The binder covered a mostly helical surface of an ImmA/IrrE family metallo-endopeptidase from Gammaproteobacteria. On this surface, leucine, valine, isoleucine and phenylalanine side chains lay among charged and polar groups, with loops bordering the helices.

Target sequence: MHQKSRKLCNKVPKQSTYEIRAIAHQVRDKLVHHKRFGKIVLPIAELLDFLRDKGEIEFVLVEDHELKSEYAVSLPNGDNTTHKPIIKCRESVYHAALDGSPRDKFTLAHELGHVLLHRNTNPAFARAQTPSNHHYTEDAEWQANTFASELLVDSRQLEGVYSPRDIEQKFGISFESAGYVHNRYKQEGIL

Starting design, an 86-residue minibinder: MTPEERAFRERVVAEAARLLREHPREFDAVLRAIGVDREGLTFPELIREIARALNYDPDNKFQQAEFLAIVVLVSRVLVVIEEDNQ

Structure prediction before any mutation:
């Protein structure tokens, strides 16, 4: 049973929850033992700063009015001057995520999902696509949302977790996101 | 392929080869995550298997590069995190 969360938009090659989780888990495995990032609640804004500092991405903060219709945007294939992935986000989103805002942390994790999973998307094609009738596992936004949830919630660290509120509290995500993840893990028998 | 697509593929293939040589543990971790075992495969065969594992056309050279790029970038992220932890 597929997740009912958003309008289908950009069609991309299929990826299942399992495949996306496995990728997120590899990132989490390196982070959990890291002296700076070894926290249950992932400091996603600081992680993006780190990836920028290491030269793996461009991470650009812009004034809120520069992205009037969006809180953040990704150019997974870069632009005319670099082939490095680019994440642009509003300064307000960045600072709120640093302060622990679940919504703004999800926004940044979602954009990292596009960077890691959608390097195969033509930038003009991704931006201009109209909604299409395709399976949700072939939807770029669903894949990025799934990556964000599986990165921010580590399904292997659920000791003591029984309810959506336990997930919300342990991982610092919104109650709505915790509910979706809790239901998924119940269906899979992890919880 | 267009000249731009060929250049992209060349960069991704070269970087994948470098990662496999210099950081096989991180590269193999990503392969394992997508269900690919590289034992017994030549490098061209591996590239095809990565595309197949991600439900893509293993015979399309540009598409091969697109999925190899996922493995490459995730591997590089793992490397920089590990190196910073040392």
């Amino acid at each position: 049973m597929h997740q009912k969360s958003r309008k289908l938009c950009n069609k991309v090659p299929k990826q299942s929850t399992y495949e996306i989780r496995a990728i997120a888990h590899q990132v989490r495995d390196k982070l959990v033992h890291h002296k700076r990032f070894g926290k249950i609640v992932l400091p996603i804004a600081e992680l993006l700063d780190f990836l920028r500092d290491k030269g793996e991405i461009e991470f650009v903060l812009v004034e809120d009015h520069e992205l009037k219709s969006e809180y953040a945007v990704s150019l997974p294939n870069g632009d005319n001057t670099t082939h490095k992935p680019i994440i642009k986000c509003r300064e307000s989103v960045y600072h709120a995520a640093l302060d622990g805002s679940p919504r703004d942390k999800f926004t940044l994790a979602h954009e990292l999902g596009h960077v890691l999973l959608h390097r195969n998307t033509n930038p003009a094609f991704a931006r201009a696509q109209t909604p299409s009738n395709h399976h949700y596992t072939e939807d770029a936004e669903w894949q990025a949302n799934t990556f964000a949830s599986e990165l921010l919630v580590d399904s292997r660290q659920l000791e003591g977790v029984y309810s959506p509120r336990d997930i919300e509290q342990k991982f610092g995500i919104s109650f709505e996101s915790a509910g979706y993840v809790h239901n998924r893990y119940k269906q899979e028998g992890i919880l | 392929m267009t000249p731009e697509e060929r250049a992209f593929r060349e960069r991704v293939v070269a970087e994948a080869a470098r990662l496999l040589r210099e950081h096989p543990r991180e590269f193999d971790a990503v392969l394992r995550a997508i269900g690919v075992d590289r034992e017994g495969l030549t490098f061209p065969e591996l590239i095809r298997e990565i595309a197949r594992a991600l439900n893509y056309d293993p015979d399309n050279k540009f598409q091969q590069a697109e999925f190899l790029a996922i493995v490459v970038l995730v591997s590089r992220v793992l490397v920089v995190i590990e190196e910073d932890n040392q």

The binder's fourth helix supplied most of the starting interface, with further contacts from its first two helices and a loop. Each mutant was made from the baseline, meaning the best design so far, and compared with it. All structures, and every verdict on whether binding rose, fell or held, were computed rather than measured.

## Mutant 1: I81A

With I81A, computed binding went down. Ile81, in the binder's fourth helix, had rested against the target's Lys30, Leu31 and His34, which alanine only grazed. The binder's Leu73 also lost contact with target Val115 and Leu116. New contacts elsewhere did not compensate, suggesting that this spot needed a larger hydrophobic side chain. Ile81 was kept.

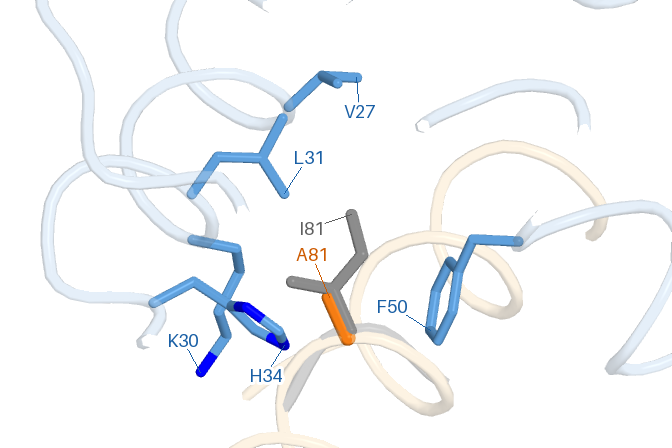
I81A, with the old side chain in gray, the new one in orange, and target residues including Lys30, Leu31 and His34 in blue. These views use one predicted model apiece and draw its polar contacts as dashes; the description keeps to bonds found in a majority of the models.

## Mutant 2: L73K

Computed binding went up with L73K. From the fourth helix, leucine had touched the target's Val115, Leu116 and Arg119. Lysine stayed against the first two and hydrogen-bonded to the backbone of target Val115 and His118, while the binder's Glu66 gained a salt bridge with target Arg119. Backbone groups are often exposed where a helix ends, so this site probably suited a polar side chain better than leucine, whether or not those particular bonds were essential. L73K entered the baseline.

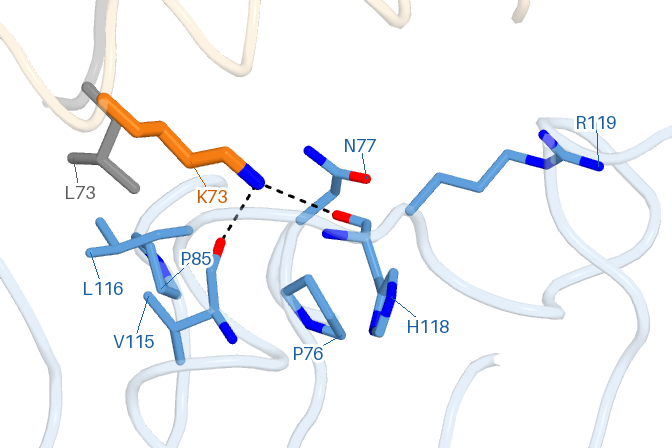
L73K among target residues including Val115, Leu116, His118 and Arg119.

## Mutant 3: D84V

D84V sent computed binding down sharply. Near the end of the fourth helix, Asp84 had hydrogen-bonded to the target's His34, lain against its Phe50 and Lys54, and formed a salt bridge with that lysine. The mutant could not be placed reliably on the target, so its contacts were unknown. Valine is short, branched near the backbone and a relatively poor helix former, which may have unsettled this end of the interface. The edit was dropped.

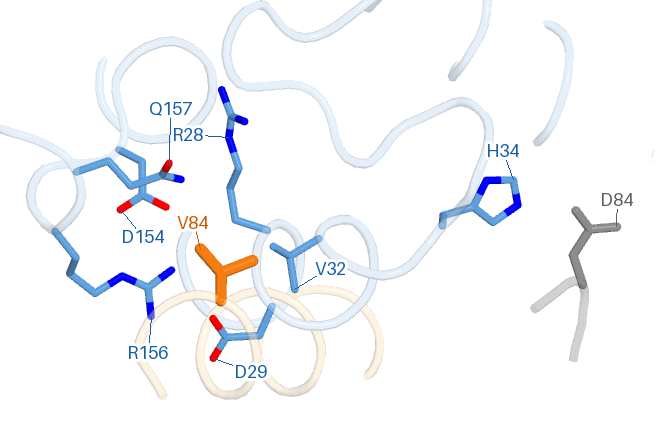
D84V overlaid on the baseline's pose, with target residues including Arg28, Asp29, Val32 and His34.

## Mutant 4: N55Y

After N55Y, computed binding went down. Asn55, in a binder loop, had only brushed the target's Lys14 and Glu19. Tyrosine settled against that lysine, and the backbone of binder Asp84 gained a hydrogen bond to target Lys35. These added contacts did not explain the decline, though the loop may have accommodated a small polar residue more easily than a ring. Asn55 stayed.

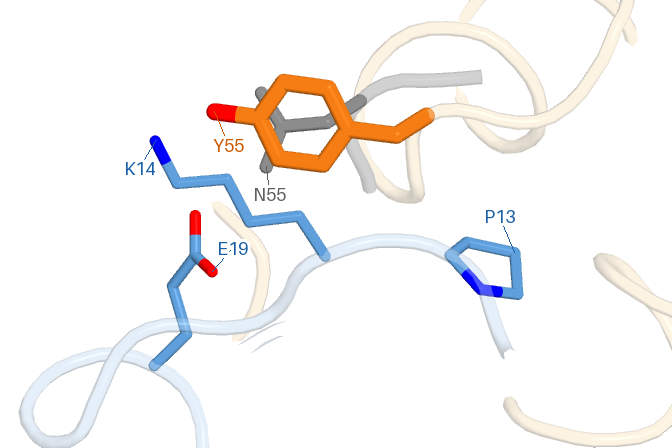
N55Y beside the target's Pro13, Lys14 and Glu19.

## Mutant 5: A33D

Computed binding fell steeply with A33D. Ala33, in the binder's second helix, had nestled against the target's Ala22 and Ile23. Aspartate gave up Ile23 and hydrogen-bonded to target Gln26, while losses elsewhere included the salt bridge from binder Glu26 to target Lys30. Stripping water from a charge beside nonpolar groups is costly, and the new bond probably could not repay that cost. The baseline kept alanine.

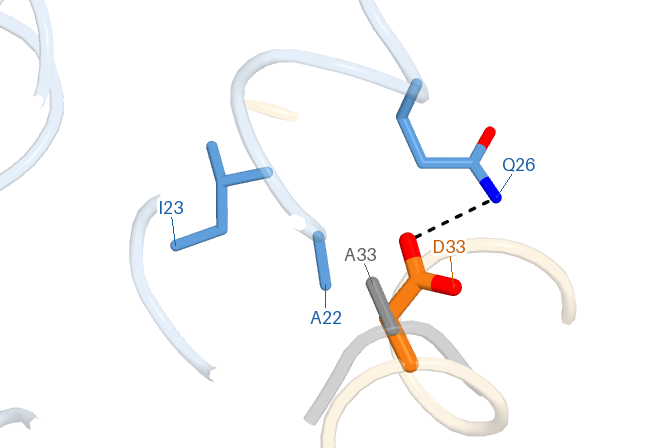
A33D facing the target's Ala22, Ile23 and Gln26.

## Mutant 6: F67A

F67A brought computed binding up. Phe67, in the binder's fourth helix, had leaned on the target's Pro13, whereas alanine made no lasting contact. Elsewhere, binder Ala33 gained contact with target Gln26, and binder Phe62 with target Arg119, although binder Phe8 left target Asn77. Removing the ring may have let the surrounding surfaces fit together better. The baseline now carried F67A/L73K.

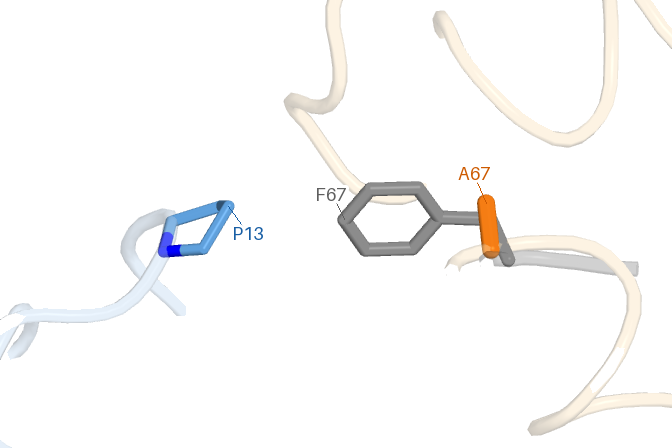
F67A near the target's Pro13.

## Mutant 7: L54P

With L54P, computed binding went far down. The backbone of Leu54, in the binder's third helix, had hydrogen-bonded to the target's Gln15. Proline lost that bond and merely skimmed target Pro13 and Lys14, and the neighboring binder Asn55 lost its bond to the Lys14 backbone. Proline has no amide hydrogen and restricts backbone geometry, so it probably distorted this segment. Leucine was retained.

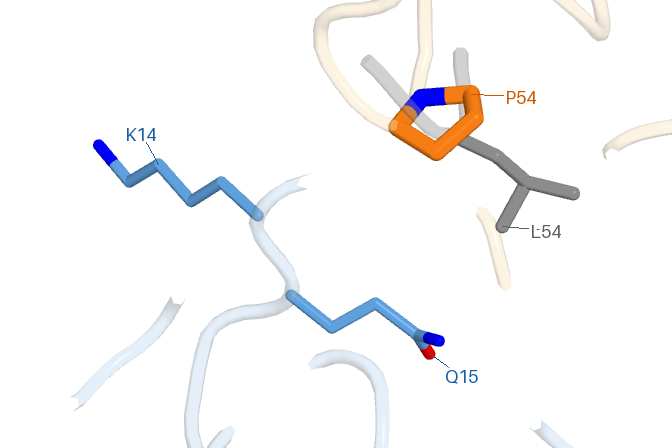
L54P alongside the target's Lys14 and Gln15.

## Mutant 8: A29R

A29R left computed binding about level. Ala29, in the binder's second helix, had scarcely reached the target's Gln26. Arginine hydrogen-bonded to it, but also brought a positive charge against target Lys30, and binder Glu82 lost its packing against that lysine. The new bond and the repulsion may have offset each other. The baseline did not change.

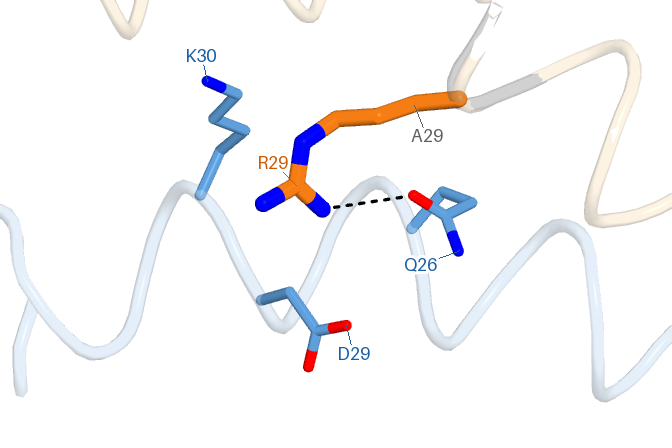
A29R with the target's Gln26, Asp29 and Lys30.

## Mutant 9: D84Y

Computed binding held about steady with D84Y. Tyrosine gave up aspartate's salt bridge but still lay against the target's Phe50 and Lys54, and it bonded to target His34 through its own backbone. A negative charge therefore seemed dispensable here, and valine's poor showing more likely reflected shape or helix preference. Asp84 remained in the baseline.

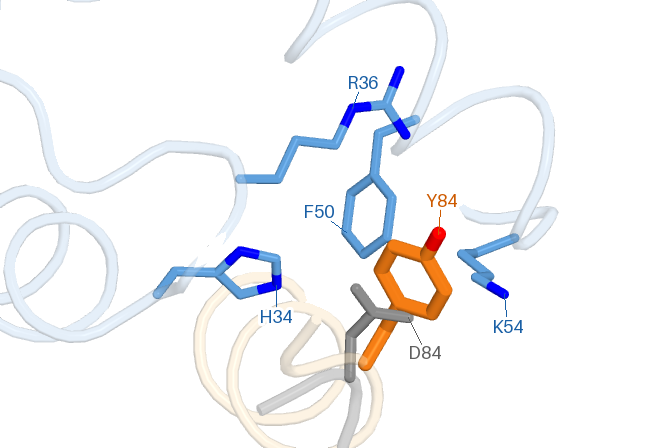
D84Y among the target's His34, Arg36, Phe50 and Lys54.

## Mutant 10: I70T

I70T made little difference to computed binding. In the fourth helix, isoleucine had touched the target's Leu117, while threonine instead hydrogen-bonded to the backbone of target Leu116. Both side chains are compact and branched, and a polar contact apparently could stand in for a nonpolar one. The edit was not carried forward.

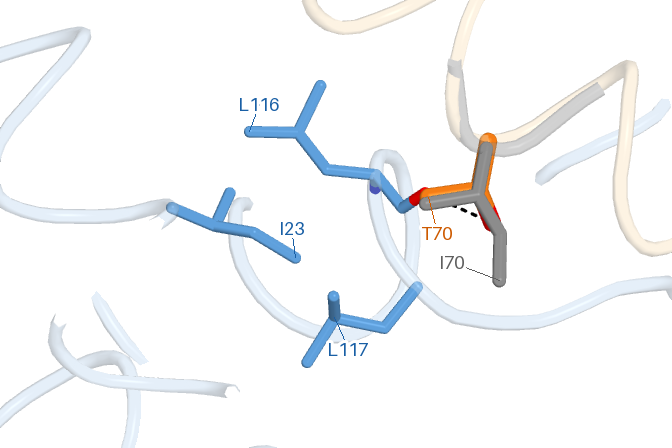
I70T next to the target's Ile23, Leu116 and Leu117.

## Mutant 11: V80A

After V80A, computed binding was much the same. Val80, in the binder's fourth helix, had contacted the target's Phe50, Lys54 and Glu56, of which alanine reached only Lys54. The lost packing evidently contributed little, in contrast to that of the binder's adjacent Ile81. The baseline kept valine.

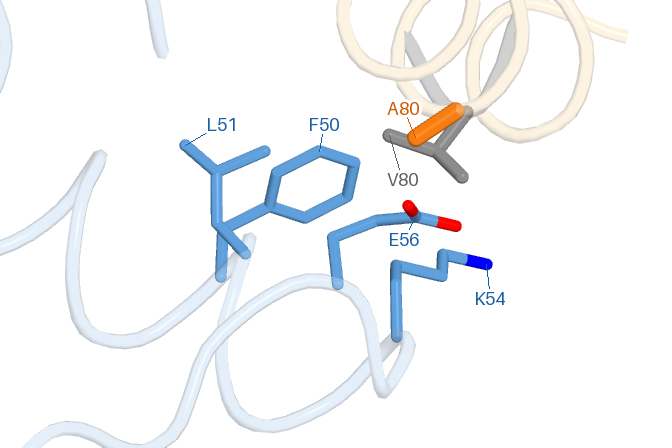
V80A opposite the target's Phe50, Leu51, Lys54 and Glu56.

## Mutant 12: I70W

I70W drove computed binding down by a wide margin. Tryptophan preserved the contact with the target's Leu117 and extended to its Ile23, but the binder's Ile34 lost its own contact with Ile23. Since isoleucine and threonine both fitted here, the large ring probably crowded the space between the target and the binder's second and fourth helices. Ile70 stayed.

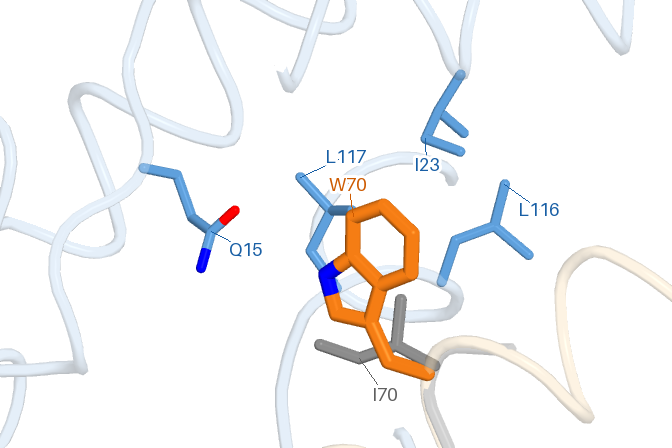
I70W with the target's Gln15, Ile23, Leu116 and Leu117.

## Mutant 13: K73S

Computed binding hardly moved with K73S. In this baseline, lysine had hydrogen-bonded to the backbone of the target's Pro76, Val115 and His118. Serine retained only the contact with target Leu116, while the binder's Glu4 and Glu5 newly touched target Phe125. Those distant gains may have compensated, or the earlier benefit may have come largely from replacing leucine with something polar. Lys73 was retained.

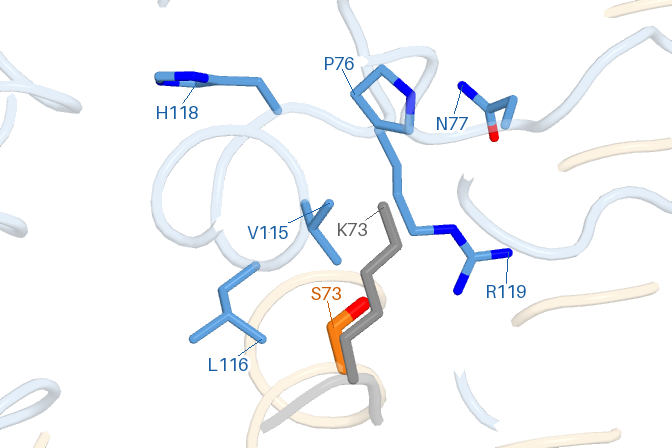
K73S amid target residues including Pro76, Val115, Leu116 and His118.

## Mutant 14: N55D

With N55D, computed binding stayed roughly where it was. In this baseline, the binder's Asn55 touched the target's Lys14 and hydrogen-bonded to its backbone. Aspartate did both and added contact with target Pro13, though it came near the like charge of target Glu138. Its similar size probably let it serve the loop as tyrosine had not. The baseline was unchanged.

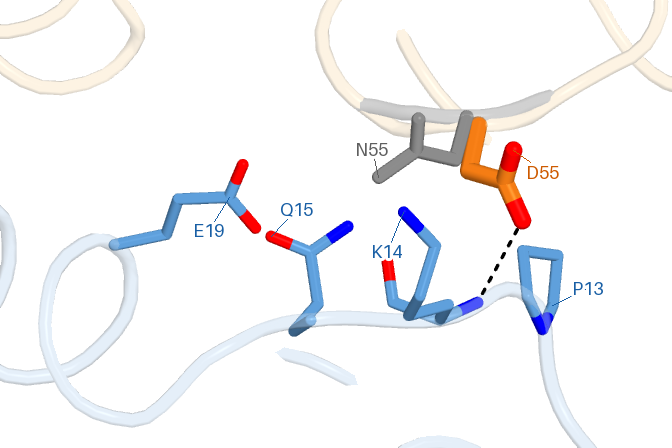
N55D beside the target's Pro13, Lys14, Gln15 and Glu19.

## Mutant 15: A65G

A65G had no clear effect on computed binding. Neither alanine nor glycine at this fourth-helix position made a persistent contact with the target. Glycine tends to loosen helices, but no such cost showed here. Alanine was kept.

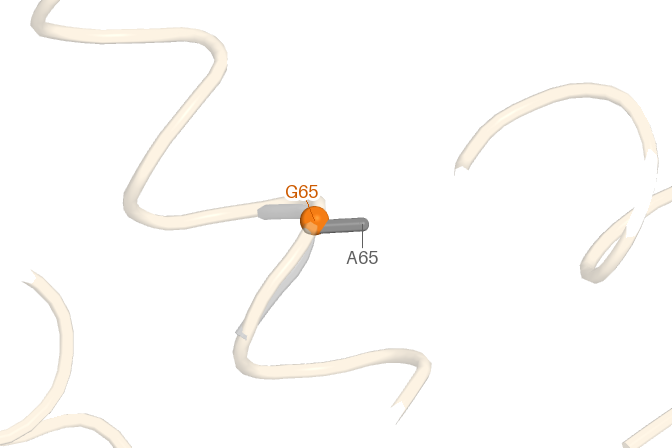
A65G, with no target residue close enough to be drawn.

## Mutant 16: E82K

Computed binding remained about even after E82K. Glu82, in the binder's fourth helix, had formed a salt bridge with the target's Lys30, and lysine lost that pairing while staying in contact. Tolerance of a charge reversal suggested that the bridge added little, as is common for ion pairs exposed to water. The edit was set aside.

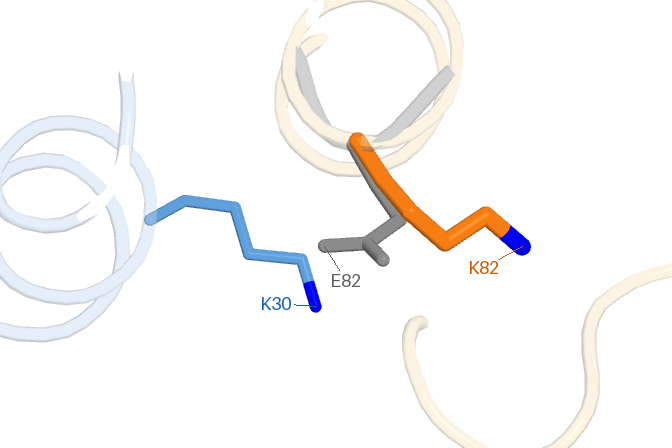
E82K next to the target's Lys30.

## Mutant 17: E82Q

E82Q left computed binding essentially unchanged. Glutamine replaced the salt bridge to the target's Lys30 with a hydrogen bond. Negative, positive and neutral side chains had now fared alike, so charge seemed unimportant at this position. Glu82 stayed in the baseline.

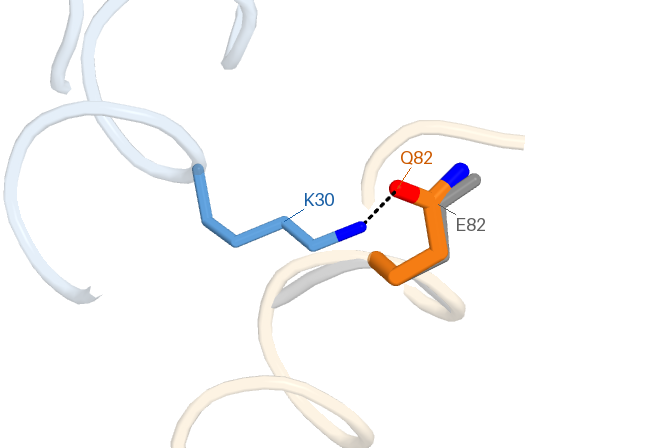
E82Q facing the target's Lys30.

## Mutant 18: N85H

With N85H, computed binding went neither clearly up nor down. At the tip of the binder's fourth helix, Asn85 had rested on the target's His34. Histidine instead lay against target His33 and hydrogen-bonded to its backbone, while binder Val80 lost touch with target Phe50. The exchange appeared to be an even one, and it was not adopted.

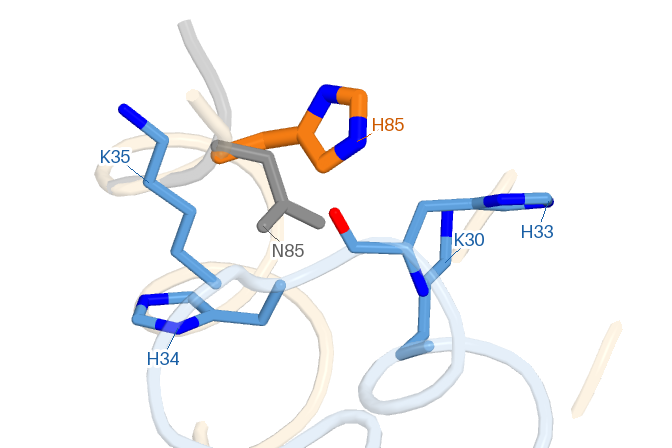
N85H near the target's Lys30, His33, His34 and Lys35.

## The best design and what the target favored

The best design overall carried F67A/L73K. Its computed binding was far above that of the starting design, and its interface was predicted with confidence.

Final sequence: MTPEERAFRERVVAEAARLLREHPREFDAVLRAIGVDREGLTFPELIREIARALNYDPDNKFQQAEALAIVVKVSRVLVVIEEDNQ

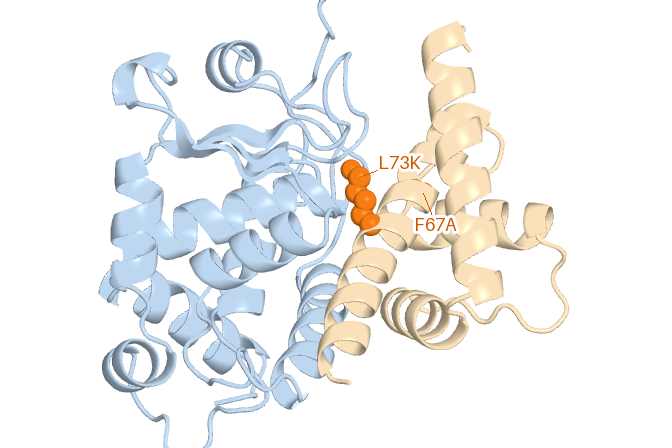
The whole final complex, with the target in pale blue, the binder in pale orange and the F67A/L73K side chains as orange spheres.

The predictions favored a binder whose fourth helix laid Ile70, Val74, Val77, Leu78 and Ile81 across the target's Ile23, Val27, Leu31, Leu51, Leu116 and Leu117. Binder position 81 did better with isoleucine's hydrophobic bulk than with alanine, while position 70 called for a compact side chain, either isoleucine or threonine. Positions 74, 77 and 78 were never varied, so their importance rested on modelled contacts alone, as did that of the salt bridges from binder Glu26 and Arg76 to target Lys30 and Glu56, respectively.

Around that core, the predictions favored a polar residue, lysine or serine, at binder position 73, facing the target's Val115 to His118. They preferred alanine at 33 and 67, leucine with its backbone hydrogen bond at 54, and a small polar residue at 55. Position 84 accepted aspartate or tyrosine, both of which reached the target's Phe50 and Lys54. Binder positions 29, 65, 80, 82 and 85 tolerated the edits tried.

The changes most worth avoiding, by predicted binding, were a negative charge at 33, proline at 54, a bulky ring at 70 and valine at 84. Smaller penalties came with tyrosine at 55, phenylalanine at 67, leucine at 73 and alanine at 81. Throughout, matching a side chain's size and polarity to its surroundings appeared to matter more than simply adding contacts.